Substitutions in a minibinder against a RimI-like acetylase

The target is a ribosomal protein S18 acetylase RimI-like enzyme from Pseudomonadota: MTPGIARTVRVEPCDPHDPEAVAVMERLSEALAAITGDGGTSSFDPADVLVPRALFVVARNGEGAVIGCGAYRPLEEEVAEIKRMYADQGCGAAVLAALEAGASADGYREVRLSTRKVNTRATAFYRRHGYAPVAAYGRYVGREESVCMGRVLDEAIRAPNAGKAFESIRERLKSPNLSPETPESGQ

The starting design is a 91-residue minibinder: MKDELTPEDRERAIEILLKVRKRPAARRVLALVFINNRFGVDDEVIARAVKRLLNRYYPEDPGLGDELVRLFKEYREPVLGLVAEIIISPQ

The predicted pose of the binder on its target:
Amino acid sequence: MTPGIARTVRVEPCDPHDPEAVAVMERLSEALAAITGDGGTSSFDPADVLVPRALFVVARNGEGAVIGCGAYRPLEEEVAEIKRMYADQGCGAAVLAALEAGASADGYREVRLSTRKVNTRATAFYRRHGYAPVAAYGRYVGREESVCMGRVLDEAIRAPNAGKAFESIRERLKSPNLSPETPESGQ
Amino acid sequence: MKDELTPEDRERAIEILLKVRKRPAARRVLALVFINNRFGVDDEVIARAVKRLLNRYYPEDPGLGDELVRLFKEYREPVLGLVAEIIISPQ
């Protein structure tokens, strides 16, 4: 088995109150408690991702079993906060990419997160994926046991063959006078 | 599978994706659905998810999902490039 690579993993939206979501977040809390002594549940309310510009996802393996999860929620107008990252069977890259793609599509320019300094596996994971330390934010200001990390969402998400077709599309995207066609649905 | 969209198919793909872009809830989920292409998810699984999404958010246009799925299956890489630029890019 090739460790660290999620070969047949799909990531999809999930209601954070769904039993499978509750179960996978309990596994996260158990894993965090084993590493840090604290399950991390006090910093996350499931309702926080049932608001606009927020998302909760699960990752499923080829057998349909939930093996990971994650969420993003608003932190600032152009900054999303990642919460509840859990990854088994090497699915972390897929969960992170899905959250970043969703946050980028929601208009965020940056994502931030916090993790315990003793969780060196987590900090190494985020550094490999382009995250770097940032100033502490919110409840993490003054918390010496935690590190805050962030990543600017950039054109690295774009396809490499963006030629003349993409230039034409960018011109159409620069026309802000288009009327909204459909109001946002909460469903 | 073709490596270039015809002018008609390209314009139709752009038109569909620009429609989805105007609806934030649909846009973010479509971004998430398509990013799965980078992680070994079968194109057929992605296609079914695209169809479900567009049927949910555009019930007034019941063929929309089928059209985007056809374009994705026929022109995989060109469509993924358009998705990256129109749906996923924060611009």

All structures and outcomes here are computed predictions, not measurements of binding.

What does p.Arg10Tyr/p.Arg56Ala do to the binder, whose Arg10 (helix 1) grazes target Ala165 and whose Arg56 (helix 3) has no steady target contact? The variant scores above the start and becomes the baseline, the design that receives the next substitutions. Binder Tyr10 only brushes target Ile169, and Ala56 has no steady partner, so these contacts do not explain the predicted gain.

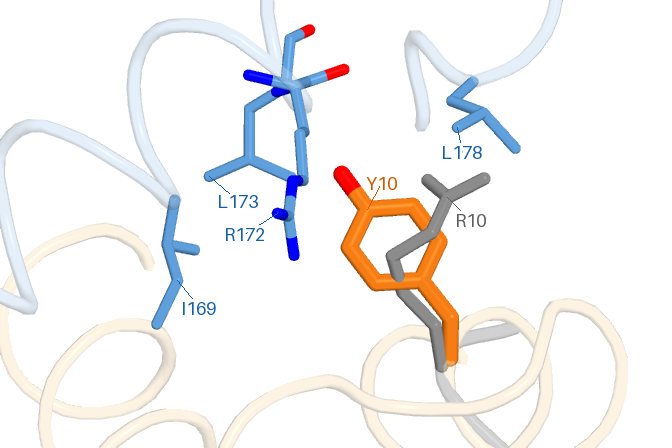
Binder p.Arg10Tyr is overlaid on the new pose, with the old side chain gray, the new one orange, and target Ile169, Arg172, Leu173 and Leu178 blue. In every panel, a dashed line is a polar contact in that particular model; the text counts only contacts that most of the models share.

Binder Ile87, in helix 5, just reaches target Ala105, so how does p.Ile87Val fare? Predicted binding is weaker. Valine keeps the same faint contact, which leaves the loss unexplained, though the missing carbon may matter to the binder's own packing.

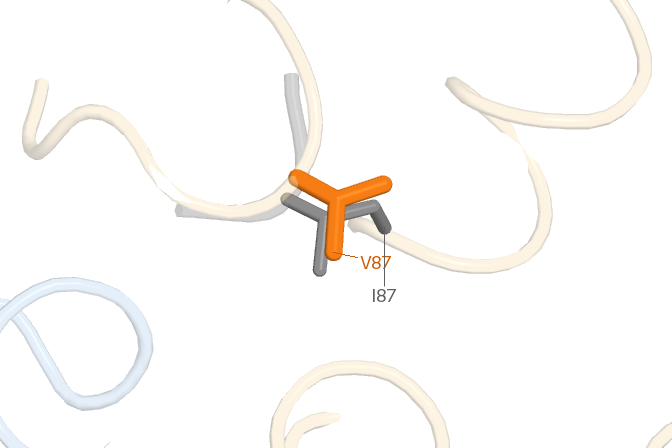
Binder p.Ile87Val is shown, with no target residue near enough to draw.

What if p.Glu4Asp/p.Ile87Glu alters that position along with binder Glu4, a loop residue without steady target contact? The result is a large predicted loss, and the binder cannot be placed reliably. A charge at position 87 may disturb nonpolar packing, but neither substitution is tested alone.

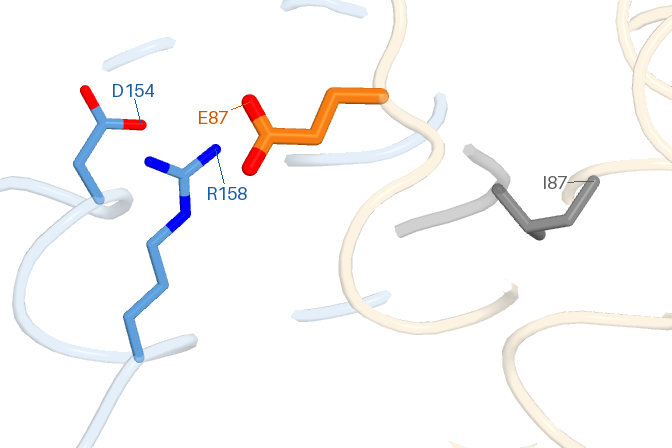
Binder p.Ile87Glu is laid onto the earlier pose beside target Asp154 and Arg158.

How does p.Ile88Tyr compare, given that binder Ile88 in helix 5 rests against target Ala101 and Ile157 and makes a backbone hydrogen bond to Ser104? It scores far below the baseline. Tyrosine keeps those contacts, but the binder shifts and its Leu32 leaves target Glu12. The ring is probably too bulky to fit without displacing the binder.

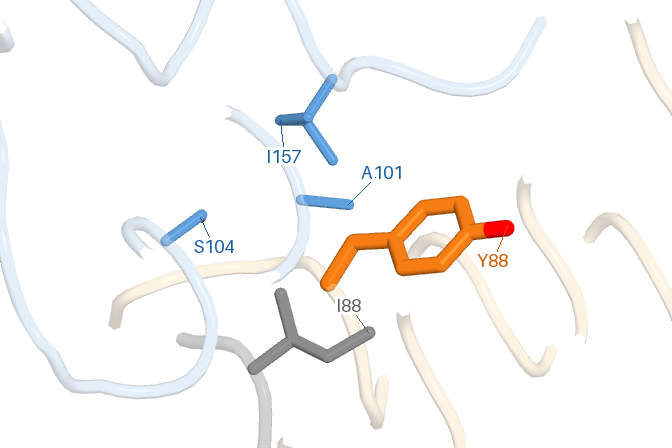
Binder p.Ile88Tyr appears with target Ala101, Ser104 and Ile157.

Binder Ile14 (helix 1) has no steady partner in the baseline, while Ala31 (helix 2) meets target Ala101. What follows from p.Ile14Glu/p.Ala31Met? The modelled interface deteriorates sharply. Binder Met31 reaches target Gly102 as well, but the pose moves and contacts with target Leu55, Ala97 and Arg109 are lost. Methionine may wedge the closely spaced helices apart, although the glutamate could also contribute.

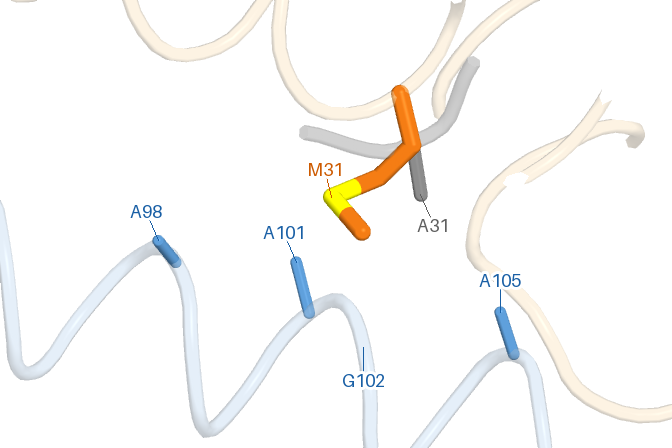
Binder p.Ala31Met faces target Ala98, Ala101, Gly102 and Ala105.

Does p.Arg21Ile matter, when binder Arg21 in helix 1 makes no lasting target contact in the baseline? It is expected to reduce affinity greatly, and no dependable pose emerges. The baseline's contacts offer no explanation.

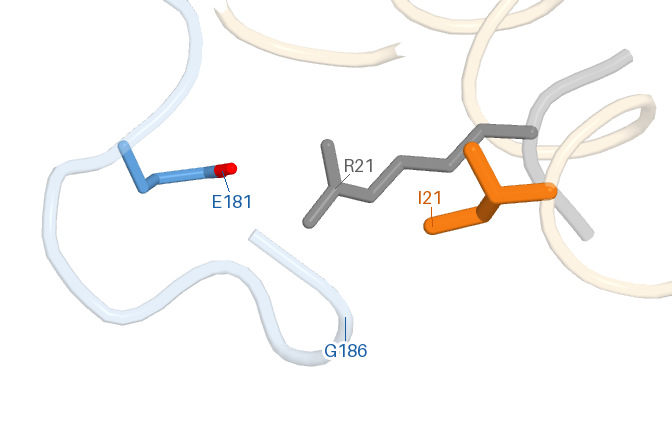
Binder p.Arg21Ile is drawn with target Glu181 and Gly186.

In the binder, Leu18 (helix 1) lacks a steady partner, Val29 (helix 2) grazes target Pro13, and Glu85 (helix 5) lies against target Phe166 and forms a salt bridge with Arg170. Where does p.Leu18Tyr/p.Val29Leu/p.Glu85Pro rank? It scores far below the baseline, with its placement uncertain. Proline cannot form that salt bridge and tends to break helices, making it a plausible but unproven cause.

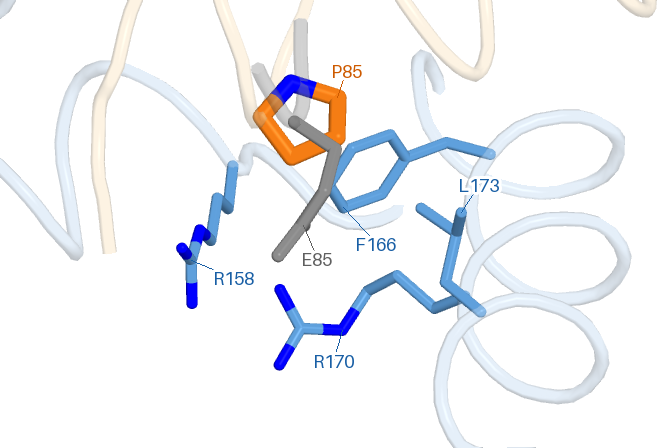
Binder p.Glu85Pro is laid onto the earlier pose near target Arg158, Phe166, Arg170 and Leu173.

What about p.Leu18Asp/p.Gly81Glu/p.Glu85Tyr, which revisits two of those sites and adds binder Gly81, a helix 5 residue skimming target Phe166? This brings a predicted loss. Binder Tyr85 still meets target Phe166 but has no salt bridge, while binder Asp18 only brushes target Leu173 and Glu81 finds no steady partner. The missing charge pair may account for part of the decline.

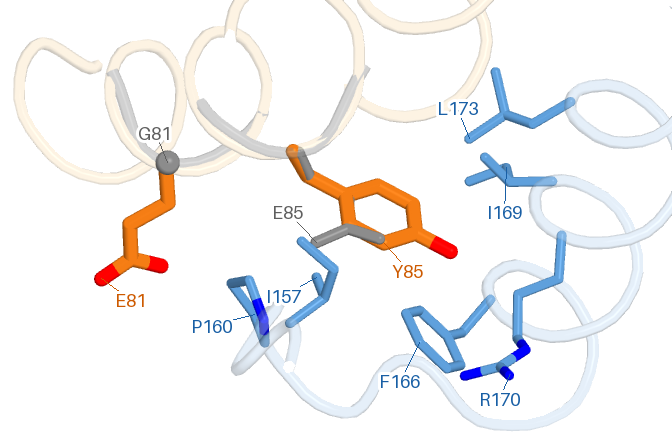
Binder p.Gly81Glu/p.Glu85Tyr is overlaid on the new pose near target Phe166, Ile169, Arg170 and Leu173.

Binder Leu32, in helix 2, contacts target Glu12, Pro13 and Leu55. What is the effect of p.Leu32Val? Predicted binding is much stronger, and this becomes the baseline. Valine settles against target Ala98. Binder Val29 now meets target Pro13, binder Ile14 meets target Arg172, and binder Ile88 gains a backbone hydrogen bond with target Ala105. The shorter side chain probably lets the binder sit closer to the target's flat, alanine-rich helix.

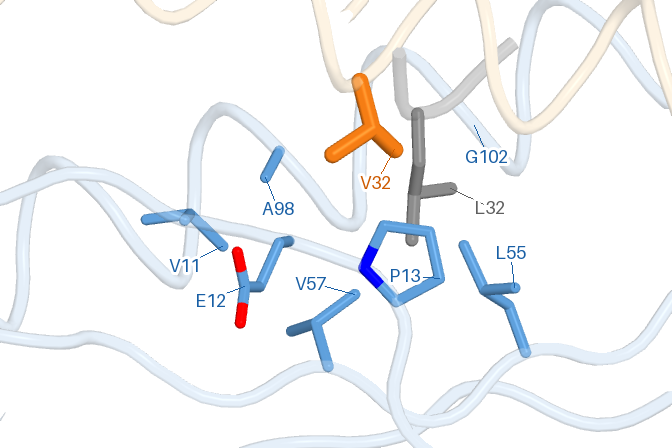
Binder p.Leu32Val sits among target Val11, Glu12, Pro13, Leu55 and Ala98.

What happens with p.Tyr58Phe, at a binder loop position without steady target contact? The variant scores about level with the baseline and is not kept. Phenylalanine makes no lasting contact either, suggesting that the hydroxyl matters little.

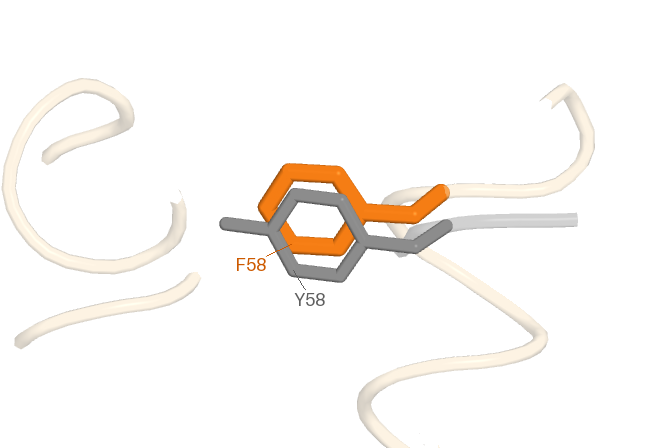
Binder p.Tyr58Phe appears without any target residue in drawing range.

Binder Arg28 (helix 2) touches target Leu55 and forms a salt bridge with Asp106. Binder Ile87 grazes target Ala105, and binder Ile88 meets target Ala101 while its backbone bonds to Ser104 and Ala105. How does p.Arg28Ala/p.Ile87Val/p.Ile88Val do? The modelled interface deteriorates greatly. In a shifted pose, binder Ala28 meets target Ala105, Val87 has no steady partner, and Val88 moves to target Phe166 and Arg170. Losing the salt bridge and backbone bonds probably costs two anchors, though no single substitution can be blamed.

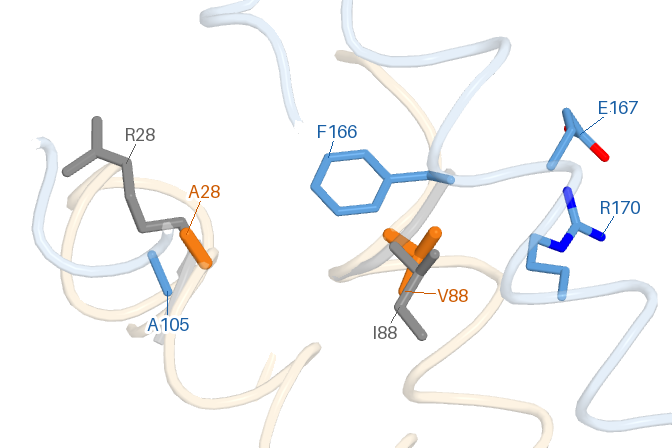
Binder p.Arg28Ala/p.Ile88Val is overlaid on the new pose with target Ala105, Phe166, Glu167 and Arg170.

How does the binder respond to p.Ser89Glu, at a loop residue lightly touching target Ser104? Predicted binding is much weaker. Glutamate lies against target Arg158 without a salt bridge, and the pose shifts, breaking contacts between binder helix 1 and target Arg172 and Leu173. A new salt bridge from binder Glu4 to target Arg172 does not compensate. Position 89 may need a small, neutral side chain.

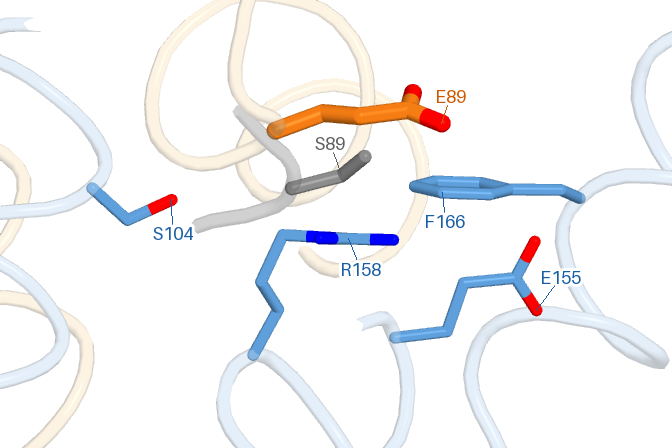
Binder p.Ser89Glu is shown with target Ser104, Glu155, Arg158 and Phe166.

Binder Phe39, in helix 2, covers target Ala93, Ala94 and Ala97. What does p.Phe39Tyr bring? It is expected to reduce affinity. Tyrosine covers the same alanines, but binder Asn36 no longer rests against target Arg10. The polar hydroxyl probably suits this nonpolar patch poorly.

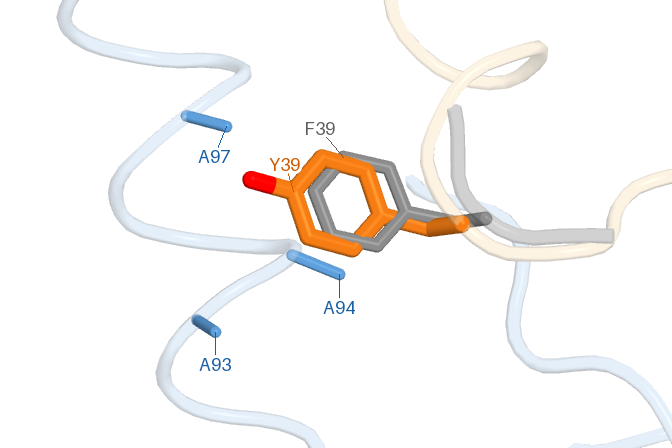
Binder p.Phe39Tyr lies beside target Ala93, Ala94 and Ala97.

Binder Tyr10 skims target Ala165 and Ile169, while binder Asn37 (helix 2) and Ala56 have no steady partners. What results from p.Tyr10Arg/p.Asn37Val/p.Ala56Arg, which restores both starting arginines? The modelled interface improves, and the variant becomes the baseline. Neither arginine holds the target, and valine just reaches target Pro160. The pose shifts, trading binder helix 1 contacts with target Arg172 and Leu173 for new ones: binder Arg38 bonds to the backbone of target Ala159, and binder Leu80 meets target Pro160 and Asn161. Valine may offer the proline a better nonpolar neighbor, but its effect is not isolated.

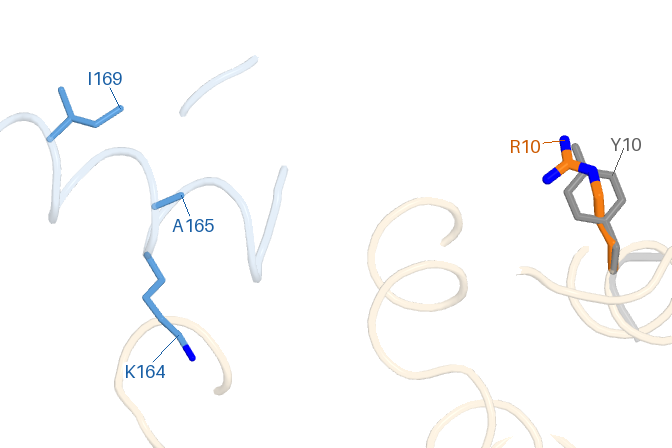
Binder p.Tyr10Arg is drawn with target Lys164, Ala165 and Ile169.

Binder Arg28 pairs with target Asp106, and binder Arg38 (helix 2) bonds to the backbone of target Ala156, Ile157 and Ala159. Binder Pro90, in a loop, meets target Gly107, Arg109 and Arg158. What comes of p.Arg28Gly/p.Arg38Leu/p.Pro90Val? A large predicted loss follows. The binder moves, with Gly28 making only a backbone bond to target Asp106, Leu38 meeting target Phe166, Ile169 and Leu173, and Val90 meeting target Ser104, Ala105 and Gly107. The arginines' polar bonds probably help set the pose, though their share of the loss is unknown.

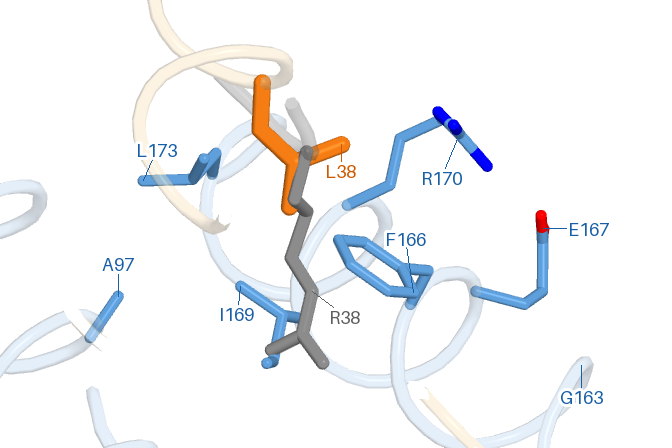
Binder p.Arg38Leu appears with target Ala97, Phe166, Ile169 and Leu173.

Binder Asn36 (helix 2) touches target Arg10 and bonds to the backbone of Val11, while binder Ala84 (helix 5) meets target Ala159. Where does p.Asn36Gln/p.Ala84Tyr stand? It scores below the baseline. Glutamine keeps both interactions, and tyrosine spreads over target Ile157, Arg158, Ala162 and Phe166. However, the pose shifts and binder Arg38 loses its bonds to target Ile157 and Ala159. Added bulk at either site may be responsible.

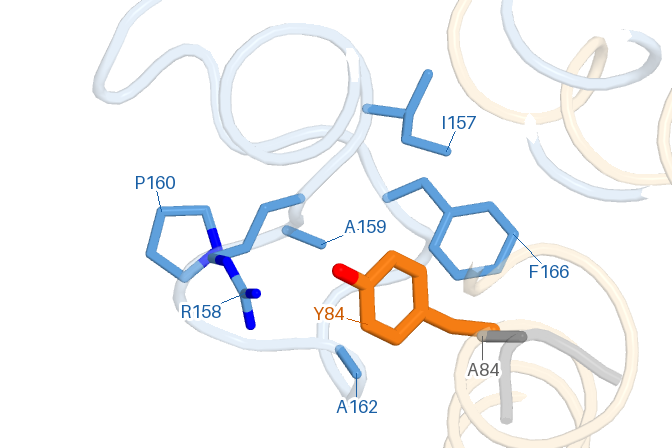
Binder p.Ala84Tyr is shown with target Ile157, Arg158, Ala159, Ala162 and Phe166.

The best design overall differs from the start by p.Leu32Val/p.Asn37Val, scores far above it and has a confidently predicted interface: MKDELTPEDRERAIEILLKVRKRPAARRVLAVVFINVRFGVDDEVIARAVKRLLNRYYPEDPGLGDELVRLFKEYREPVLGLVAEIIISPQ

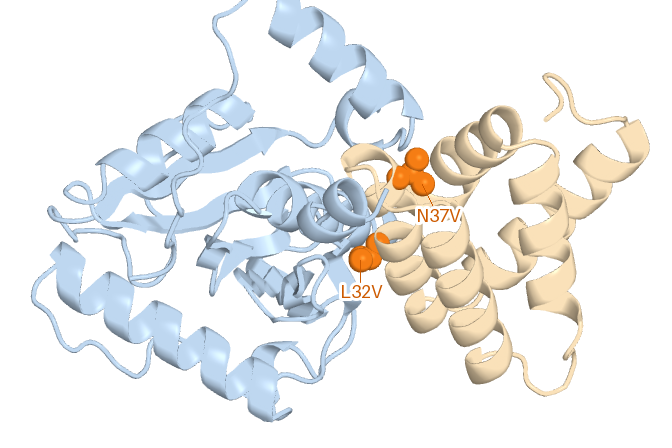
The whole complex shows the target in pale blue and the binder in pale orange, with Val32 and Val37 of the binder as orange spheres.

The predictions favor a close nonpolar fit between binder helix 2 and the target's alanine-rich helix: small Ala31, compact Val32, Ile35 over target Ala97, Ala98 and Ala101, and phenylalanine rather than tyrosine at 39. Polar anchors surround this patch, joining binder Arg27 to the backbone of target Ala105, binder Arg28 to target Asp106, binder Asn36 to the backbone of target Val11, and binder Arg38 to the target backbone around Ile157. Binder Val37 and Leu80 place nonpolar groups near target Pro160, and binder Ile88 and Pro90 complete the surface.

The predictions also favor keeping binder Ile87, Ser89 and Arg21, despite their sparse contacts. They argue against an aromatic ring at binder position 88 and, less certainly because the substitutions come in groups, against extra bulk at 31, 36 or 84, replacing Glu85, or removing the arginines at 28 and 38.